# Antibody substitutions against KhpA

The target is the RNA-binding protein KhpA, from unclassified Elusimicrobiota.

Target sequence, possibly a single domain: MKEAMCYLLNNLLEKREQAEIEYEEQGSISRFKIKVDPADRGKIIGKDGKIIRSLRNIFSIVGRKNNKKVFIEIV

Starting antibody Fv, numbered sequentially along each chain: VH: QVQLVESGPEMRKPGESLKISCKTSGYPSKLAVFAWVRQLPGKGLQWMGIILPFFSLTRYHPSVQGHVTMSTDSSLTTAYLQWSSLKASDTGIYYCARGDIFEALPNGGPSWGQGTLVTVSS VL: DIQLTQSPDSLAVSLGERATINCKSSQSLLDDQDDYYFLAWYQHKSGQPPKLLFFWASTRASGVSDRFSGSGSGTDFTLTIDNLQAEDVALYYCQHTFEFPRNFGQGTKLEIK

Co-folded model of the target and the binder:
């Protein structure tokens, strides 16, 4: 899952080298904590939250395939 | 705007095979998402399934699981729906839909094919 | 699987009046993280592909008239068409996008009275 997120963010971000992705698994929970350059934050959120909601939806579906509940936080 | 063109109408007998296609006019995308939706005679719309190639994920509605196969070409510009053995109850109109992962839209996105009429009768 | 039940199955409404279509899901469609609902609305006219009207219950899709509105929460959702026009004659469907399978409701036929 972390590699997939990295690929997707590389398609969104301008300052990719400033992106930090923390990924943790504990039991049935998977957590992403994503820190990006402030100039790129709007790109991950998207208009009306469209991008971040899309990411949360897709990763929730993928996580269920692996019996994981996925949380994505933009710090 | 991506345009989707589905293959033409098909007439078959029960037990025959069939593969229909949905071709995009847009760029190949590793992030493409395809879905199929059908309308059977006298029925409403039915979601059949979705393909997310980036995640190697294909999910079918239980009513068609094991009866149909969904696939794409290697360039991710064409989606396919196929039957190894058609039934008369497969008669209907089959729509494809396409978008990308960043679109939180139902069925993968806003682009739809024009529909393919499939007629299965003796 | 999540099931959607629409009501009514059909309705006839005079031109210029308001049409109301309801959709009830068998379980909550609430997103845990963002407080929005995984519910979409479609218009389907004969000879055309389905047209997305709303997603996340109340977010209008591009090119959709402001005469249409989507609302609701939890398990109960509503599509409203104000100032009904002849061009609005169609079948209308709700669809959830909470999980797979992404079932549609059974549809509602809208006609001019």
């Amino acid at each position: 899952m972390k590699e997939a997120m990295c690929y997707l963010l590389n398609n969104l971000l301008e300052k990719r080298e400033q992106a930090e992705i923390e990924y943790e698994e504990q039991g049935s929970i998977s957590r992403f904590k994503i820190k990006v350059d402030p100039a790129d934050r709007g790109k991950i959120i998207g208009k009306d939250g469209k991008i971040i909601r899309s990411l949360r939806n897709i990763f929730s579906i993928v996580g269920r395939k692996n019996n994981k509940k996925v949380f994505i936080e933009i710090v | 705007q991506v345009q989707l063109v589905e293959s033409g109408p098909e007439m078959r007998k029960p037990g025959e095979s069939l593969k229909i296609s949905c071709k995009t006019s847009g760029y190949p995308s590793k992030l493409a998402v395809f879905a199929w939706v059908r309308q059977l005679p006298g029925k409403g719309l039915q979601w059949m399934g979705i393909i997310l190639p980036f995640f190697s994920l294909t999910r079918y509605h239980p009513s068609v699981q094991g009866h149909v196969t969904m696939s794409t070409d290697s360039s991710l510009t064409t989606a396919y729906l196929q039957w190894s053995s058609l039934k008369a109850s497969d008669t209907g109109i089959y729509y494809c839909a396409r978008g990308d992962i960043f679109e939180a839209l139902p069925n993968g996105g806003p682009s739809w094919g024009q529909g393919t009429l499939v007629t299965v009768s003796s | 699987d999540i099931q959607l039940t629409q009501s009514p199955d059909s309705l006839a409404v005079s031109l210029g009046e308001r049409a109301t279509i309801n959709c009830k899901s068998s379980q909550s469609l609430l997103d845990d993280q963002d407080d929005y609902y995984f519910l979409a609305w479609y218009q389907h006219k004969s000879g055309q592909p389905p047209k997305l009207l709303f997603f996340w219950a109340s977010t209008r899709a591009s090119g959709v008239s402001d005469r249409f509105s989507g609302s609701g929460s939890g398990t109960d959702f509503t599509l409203t068409i104000d100032n009904l026009q002849a061009e609005d004659v169609a079948l209308y469907y709700c669809q959830h996008t909470f999980e797979f399978p992404r079932n549609f409701g059974q549809g509602t036929k809208l006609e001019i009275k």

All structures and effects on binding here are computed predictions, not measurements.

## Round 1: H:N107L

We begin with H:N107L, writing H: for the heavy chain, L: for the light chain and no prefix for target residues. H:Asn107, in CDR-H3, has no stable contact with the target.

Predicted binding is essentially unchanged, so the starting design remains our baseline. The leucine finds no lasting partner either.

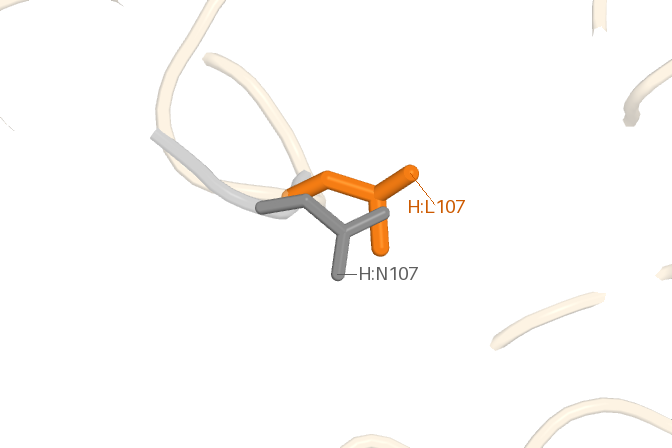
H:N107L, with the old side chain gray and the new one orange; target residues, blue in these close-ups, are too distant to appear here. Each close-up shows one of several predicted models, with close polar atoms joined by dashes; some don't hold up in repeat predictions, and the text doesn't count them.

## Round 2: H:F55W, H:L57R, L:D32E

In CDR-H2, H:Phe55 lies against Ile58, Phe59 and Val62, while H:Leu57 grazes Ile61 and Lys65. In CDR-L1, L:Asp32 forms a salt bridge with Lys69.

Together, the substitutions are predicted to impair binding, and we drop them. The tryptophan adds Ala4, the glutamate keeps the bridge, and the arginine makes no stable contact. Extra bulk, or positive charge near Lys65, could be responsible.

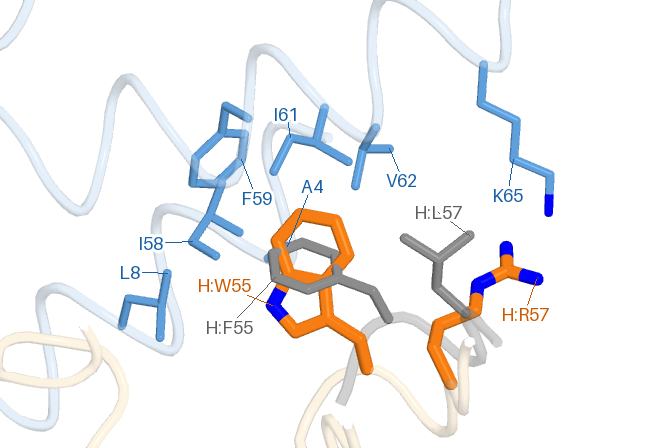
H:F55W and H:L57R with Ala4, Ile58, Phe59, Ile61, Val62 and Lys65.

## Round 3: L:E99D

L:Glu99, in CDR-L3, only brushes Arg64.

Shortening it is expected to make little difference, and the baseline stands. The aspartate forms a salt bridge with Arg64, but exposed ion pairs compete with water, which may limit their value.

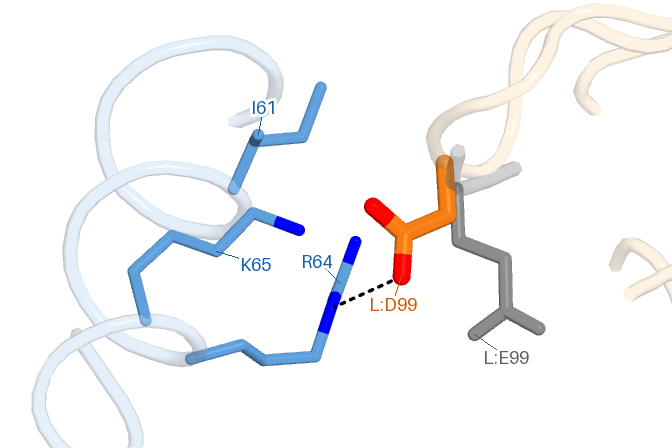
L:E99D beside Ile61, Arg64 and Lys65.

## Round 4: L:Y36D

L:Tyr36, in CDR-L1, rests on Arg53 and hydrogen-bonds to its backbone.

The modelled interface holds level, so the tyrosine stays. Aspartate forms a salt bridge with Arg53 instead, apparently an even trade.

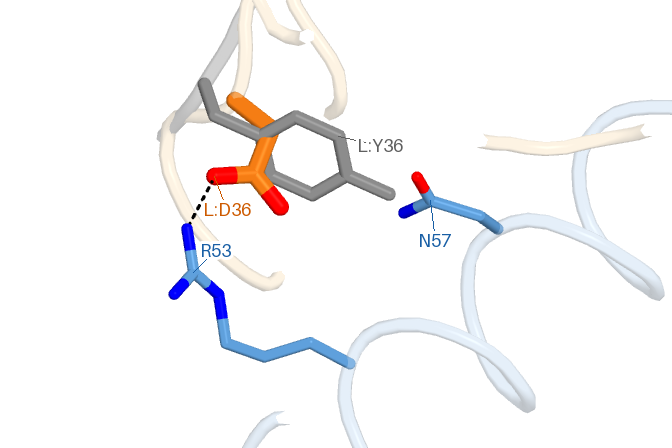
L:Y36D near Arg53 and Asn57, with the old binder superimposed on the new pose.

## Round 5: H:F55Y, L:Y36E, L:R102H

Here H:Phe55 covers Ile58, Phe59 and Val62, and L:Tyr36 holds Arg53. L:Arg102, in CDR-L3, hydrogen-bonds to Asn57.

We see no real change in predicted binding and keep the baseline. The new tyrosine contacts Met1, Ala4 and Val62, the glutamate pairs with Arg53, and the histidine loses the Asn57 bond. Gains and losses may cancel.

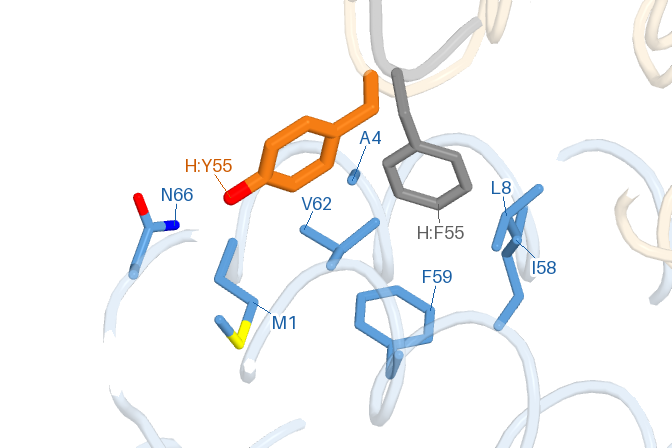
H:F55Y with Met1, Ala4, Leu8, Ile58, Phe59 and Val62.

## Round 6: L:D32E

Now L:D32E comes alone. L:Asp32 both leans on Lys69 and pairs with its charge.

This is expected neither to help nor to hurt, and we leave it behind. Glutamate preserves the salt bridge, suggesting that the loss in round 2 came from the heavy chain.

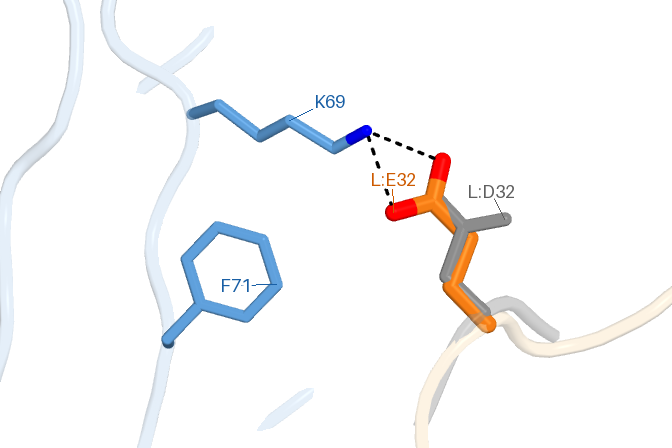
L:D32E beside Lys69 and Phe71.

## Round 7: H:F54L, H:F102L, H:N107L

H:Phe54, in CDR-H2, sits on Ala4, Tyr7 and Leu8. H:Phe102, in CDR-H3, reaches Leu8, Asn11, Leu12, Ile51 and Leu55, while H:Asn107 has no stable partner.

The trio is predicted to improve binding and becomes the baseline. H:Leu54 keeps the old contacts, H:Leu102 gives up Ile51 and Leu55, and H:Leu107 meets Ile58. Elsewhere, the L:Phe98 backbone bonds to Arg64. Smaller hydrophobic side chains may settle better against these helices, although we cannot credit any one substitution.

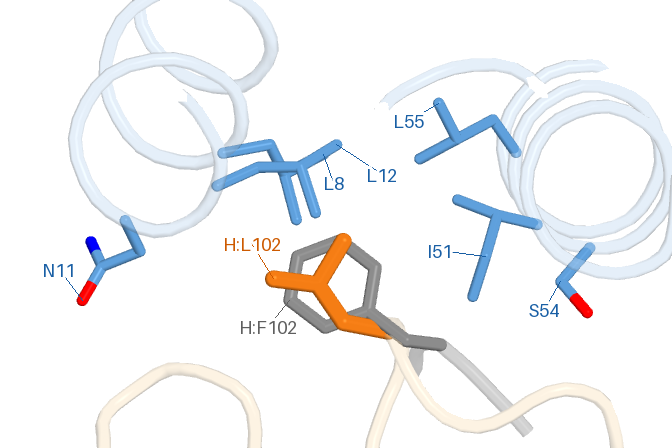
H:F102L among Leu8, Asn11, Leu12, Ile51, Ser54 and Leu55.

## Round 8: L:F98Y

L:Phe98, in CDR-L3, lies against Arg64 and hydrogen-bonds to it through its own backbone.

Predicted binding holds steady, and the baseline is kept. Tyrosine retains both interactions, so its hydroxyl seems to add little.

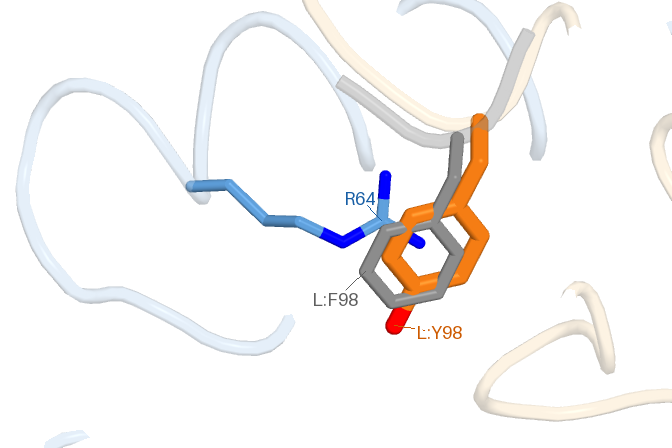
L:F98Y next to Arg64.

## Round 9: H:F55I

In this baseline, H:Phe55 spans Ala4, Ile58, Phe59 and Val62.

Isoleucine is predicted to diminish binding, so we keep the ring. The new side chain has no stable target contact. Phenylalanine, tyrosine and tryptophan all reach this hydrophobic patch, and a shorter, branched residue probably cannot.

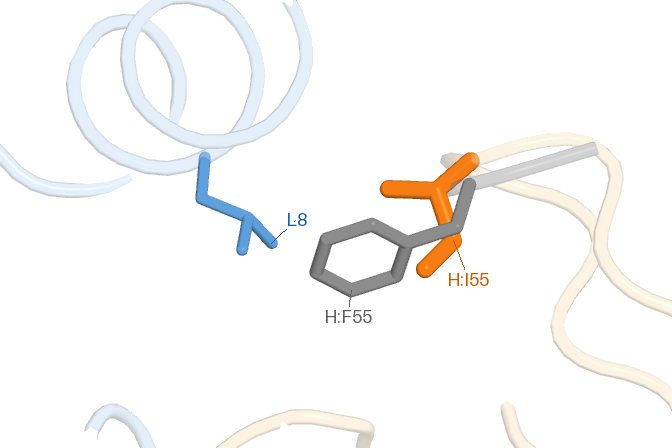
H:F55I near Leu8, with the old binder superimposed on the new pose.

## Round 10: H:L54F, L:W56H, L:T97P

H:Leu54 contacts Ala4, Tyr7 and Leu8. L:Trp56, in CDR-L2, lies along Lys50 and Arg53, and L:Thr97, in CDR-L3, skims Asn57 and Ile61.

The modelled interface deteriorates, and none of these is retained. Phenylalanine meets the same partners as leucine, histidine bonds to Arg53 but leaves Lys50, and proline only grazes Asn57. Losing tryptophan's broad face may matter, as may stiffening CDR-L3 or restoring the ring at H:54.

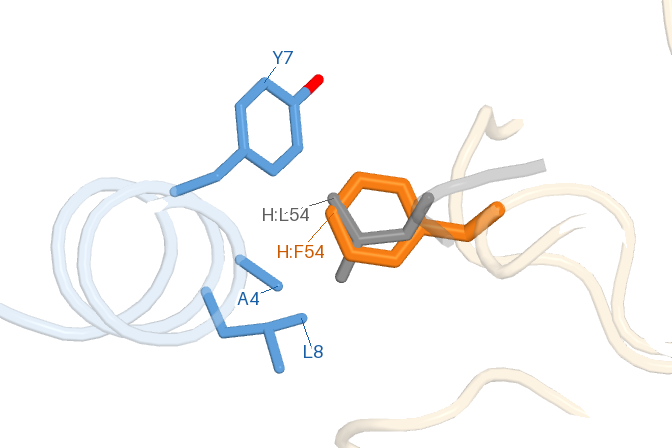
H:L54F against Ala4, Tyr7 and Leu8.

## Round 11: L:F100M

L:Phe100, in CDR-L3, rests on Ile61.

Methionine leaves predicted binding about where it was, and the baseline stays. It covers Ile61 too, so this spot appears to accept a nonpolar side chain with or without a ring.

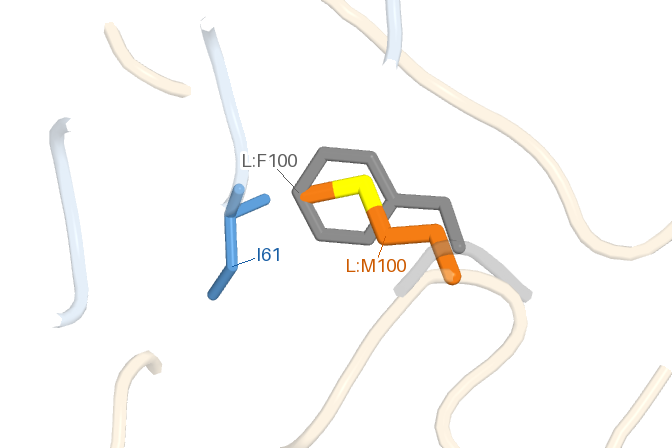
L:F100M against Ile61.

## Round 12: H:L102F, L:D32N, L:Y36S

H:Leu102 touches Leu8, Asn11 and Leu12. L:Asp32 leans on Lys69, and L:Tyr36 lies against Arg53 and hydrogen-bonds to it.

The net predicted effect is negligible, so we carry nothing forward. Phenylalanine regains Ile51 and Leu55, loses Asn11 and makes a backbone bond to Ser54. Asparagine retreats from Lys69, while serine keeps only the bond to Arg53. Heavy-chain gains could be offsetting light-chain losses.

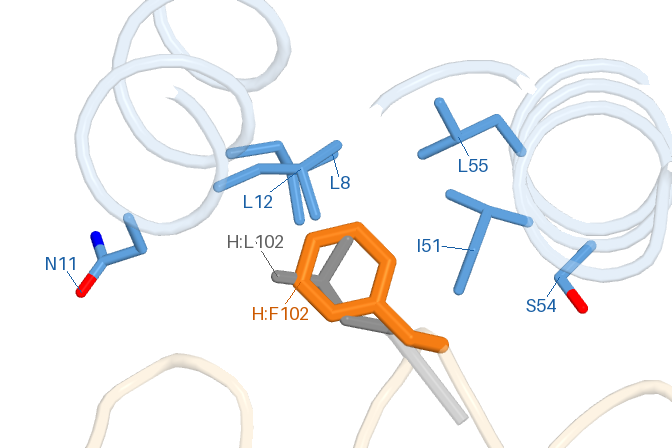
H:L102F among Leu8, Asn11, Leu12, Ile51, Ser54 and Leu55.

## Round 13: H:L107M

H:Leu107 sits against Ile58.

The modelled interface is no better and no worse, and leucine remains. Methionine makes no stable contact, but H:Ile101 picks up Ile58, perhaps compensating.

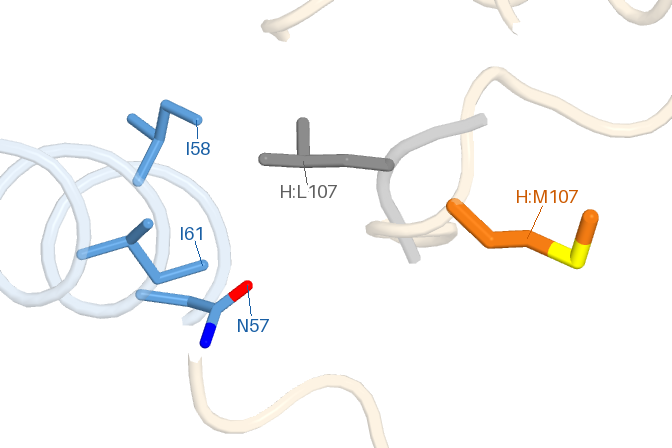
H:L107M near Asn57, Ile58 and Ile61.

## Round 14: H:L31S

H:Leu31, in CDR-H1, presses on Tyr7, Leu8 and Asn11.

Serine is predicted to boost binding, giving us a new baseline. It hardly touches the target, yet the H:Lys30 backbone now bonds to Tyr7, and H:Ile101 contacts Ile58 and bonds through its backbone to Ser54. Removing bulk plausibly lets the surrounding loops settle into place.

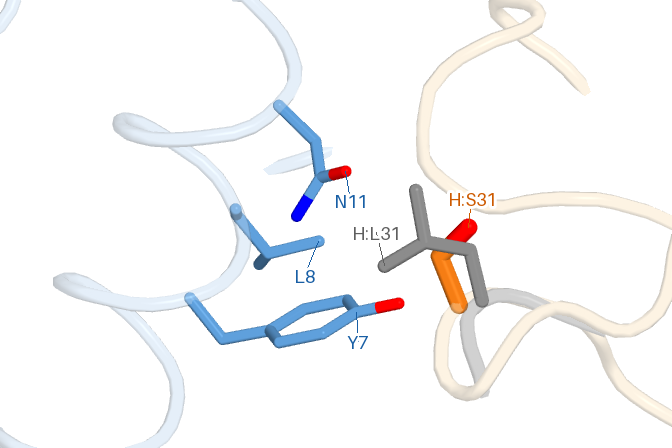
H:L31S beside Tyr7, Leu8 and Asn11.

## Round 15: H:L102W, H:L107M, L:D32K

H:Leu102 contacts Leu8, Asn11 and Leu12, and H:Leu107 now just brushes Ile61. L:Asp32 touches Lys69 and forms a salt bridge with Arg64.

This combination is expected to hurt badly, and we discard it. Tryptophan reaches Ile51 and Leu55 but loses Asn11, the H:Ile101 bond to Ser54 disappears, and neither methionine nor lysine holds a contact. Charge repulsion from Arg64 and Lys69 is a likely contributor, and tryptophan may crowd its site.

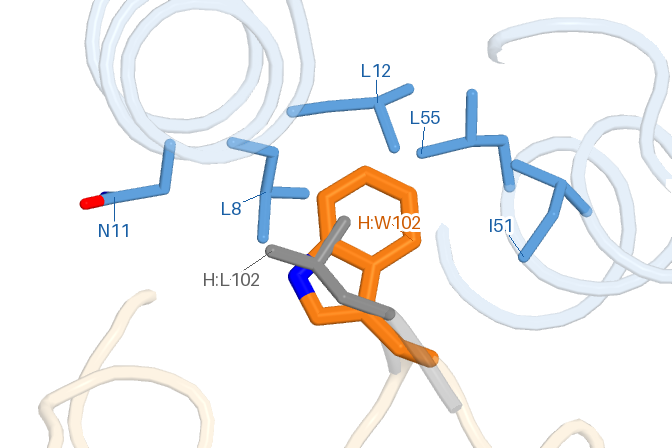
H:L102W among Leu8, Asn11, Leu12, Ile51 and Leu55.

## Round 16: H:A104G

H:Ala104, in CDR-H3, touches Lys50.

Predicted binding scarcely moves, so alanine stays. Glycine only skims Lys50, Ile51 and Ser54, suggesting that the methyl group contributes little.

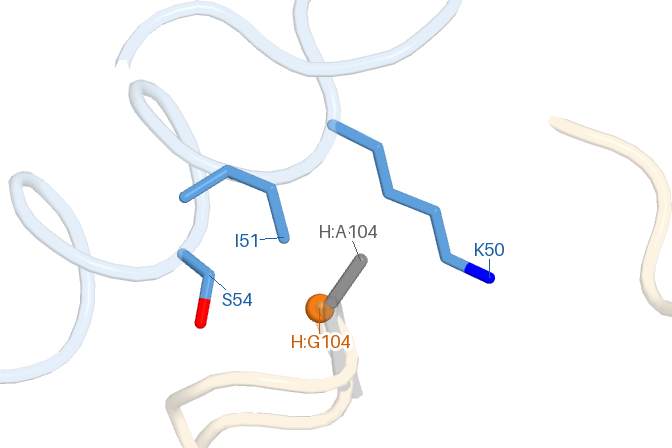
H:A104G near Lys50, Ile51 and Ser54.

## Round 17: L:R102L

L:Arg102 no longer bonds to Asn57 in this baseline and merely grazes Ile61.

With leucine, the modelled interface improves, and we adopt it. Leucine also only grazes Ile61, so direct contacts don't explain the gain. Removing a positive charge facing a basic target may help, although histidine brought no net gain in round 5's combination.

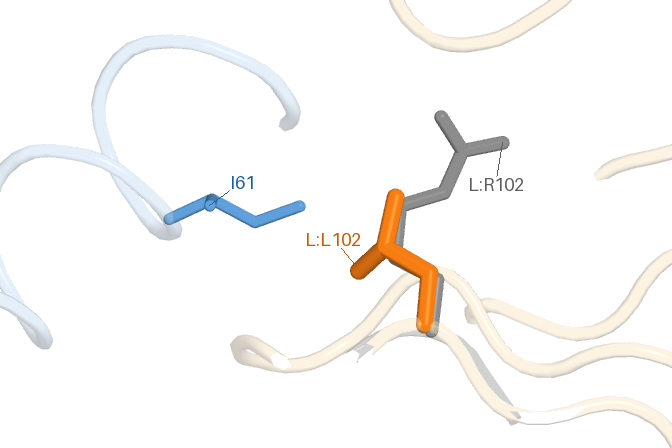
L:R102L near Ile61.

## Round 18: H:L52M, H:L102F, L:F98L

H:Leu52, in CDR-H2, rests on Ile58, and H:Leu102 on Leu8, Asn11 and Leu12. L:Phe98 lies against Arg64, with a backbone bond to it.

These substitutions are predicted to impair binding, so the baseline stands. Methionine keeps Ile58, phenylalanine loses Asn11, and the new leucine touches Arg64 without the bond. The H:Lys30 bond to Tyr7 also goes, as do H:Pro106's contacts with Ser54 and Asn57. These scattered losses may outweigh a new L:Glu99 salt bridge to Arg64.

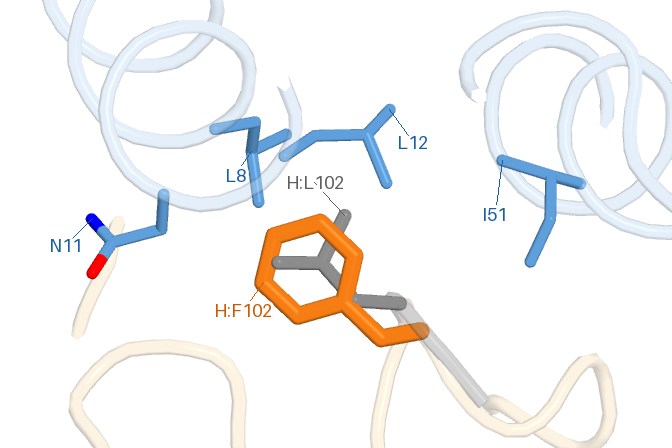
H:L102F among Leu8, Asn11, Leu12 and Ile51.

## The resulting design

The best design comes from round 17 and carries H:L31S, H:F54L, H:F102L, H:N107L and L:R102L. It is predicted to bind far better than the start, with a confidently modelled interface.

Final sequence: VH: QVQLVESGPEMRKPGESLKISCKTSGYPSKSAVFAWVRQLPGKGLQWMGIILPLFSLTRYHPSVQGHVTMSTDSSLTTAYLQWSSLKASDTGIYYCARGDILEALPLGGPSWGQGTLVTVSS VL: DIQLTQSPDSLAVSLGERATINCKSSQSLLDDQDDYYFLAWYQHKSGQPPKLLFFWASTRASGVSDRFSGSGSGTDFTLTIDNLQAEDVALYYCQHTFEFPLNFGQGTKLEIK

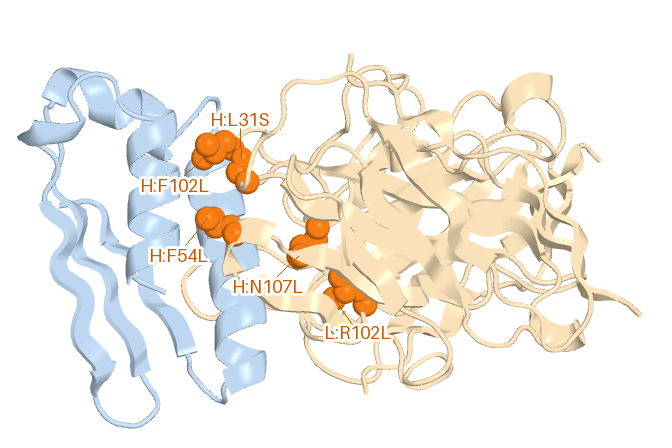
The final complex, with the target pale blue, the binder pale orange and the substituted side chains as orange spheres.

## What this target wants

The predictions favor a heavy chain that covers the target's hydrophobic helical surface. They favor phenylalanine at H:55, spanning Ala4, Ile58, Phe59 and Val62. Leucines suit H:54 on Ala4, Tyr7 and Leu8, H:102 on Leu8, Asn11 and Leu12, and H:107 on Ile58 and Ile61, though their benefit appears only as a group. A small serine is preferred at H:31, accompanied by backbone bonds from H:Lys30 to Tyr7 and H:Ile101 to Ser54.

On the light chain, the models favor acidic and polar partners for the basic residues: L:Asp32 for Arg64 and Lys69, L:Gln33 and L:Asp34 for Arg56, and a hydrogen-bonding or acidic side chain at L:36 for Arg53. Aromatic faces at L:56 and L:98 cover Lys50, Arg53 and Arg64. Near Ile61, phenylalanine or methionine serves at L:100, and leucine is preferred to arginine at L:102.

The predictions argue against isoleucine at H:55 and, less firmly because they come in combinations, against tryptophan at H:55 or H:102 and new positive charge at H:57 or L:32. Extra contacts or salt bridges alone do not reliably improve predicted binding.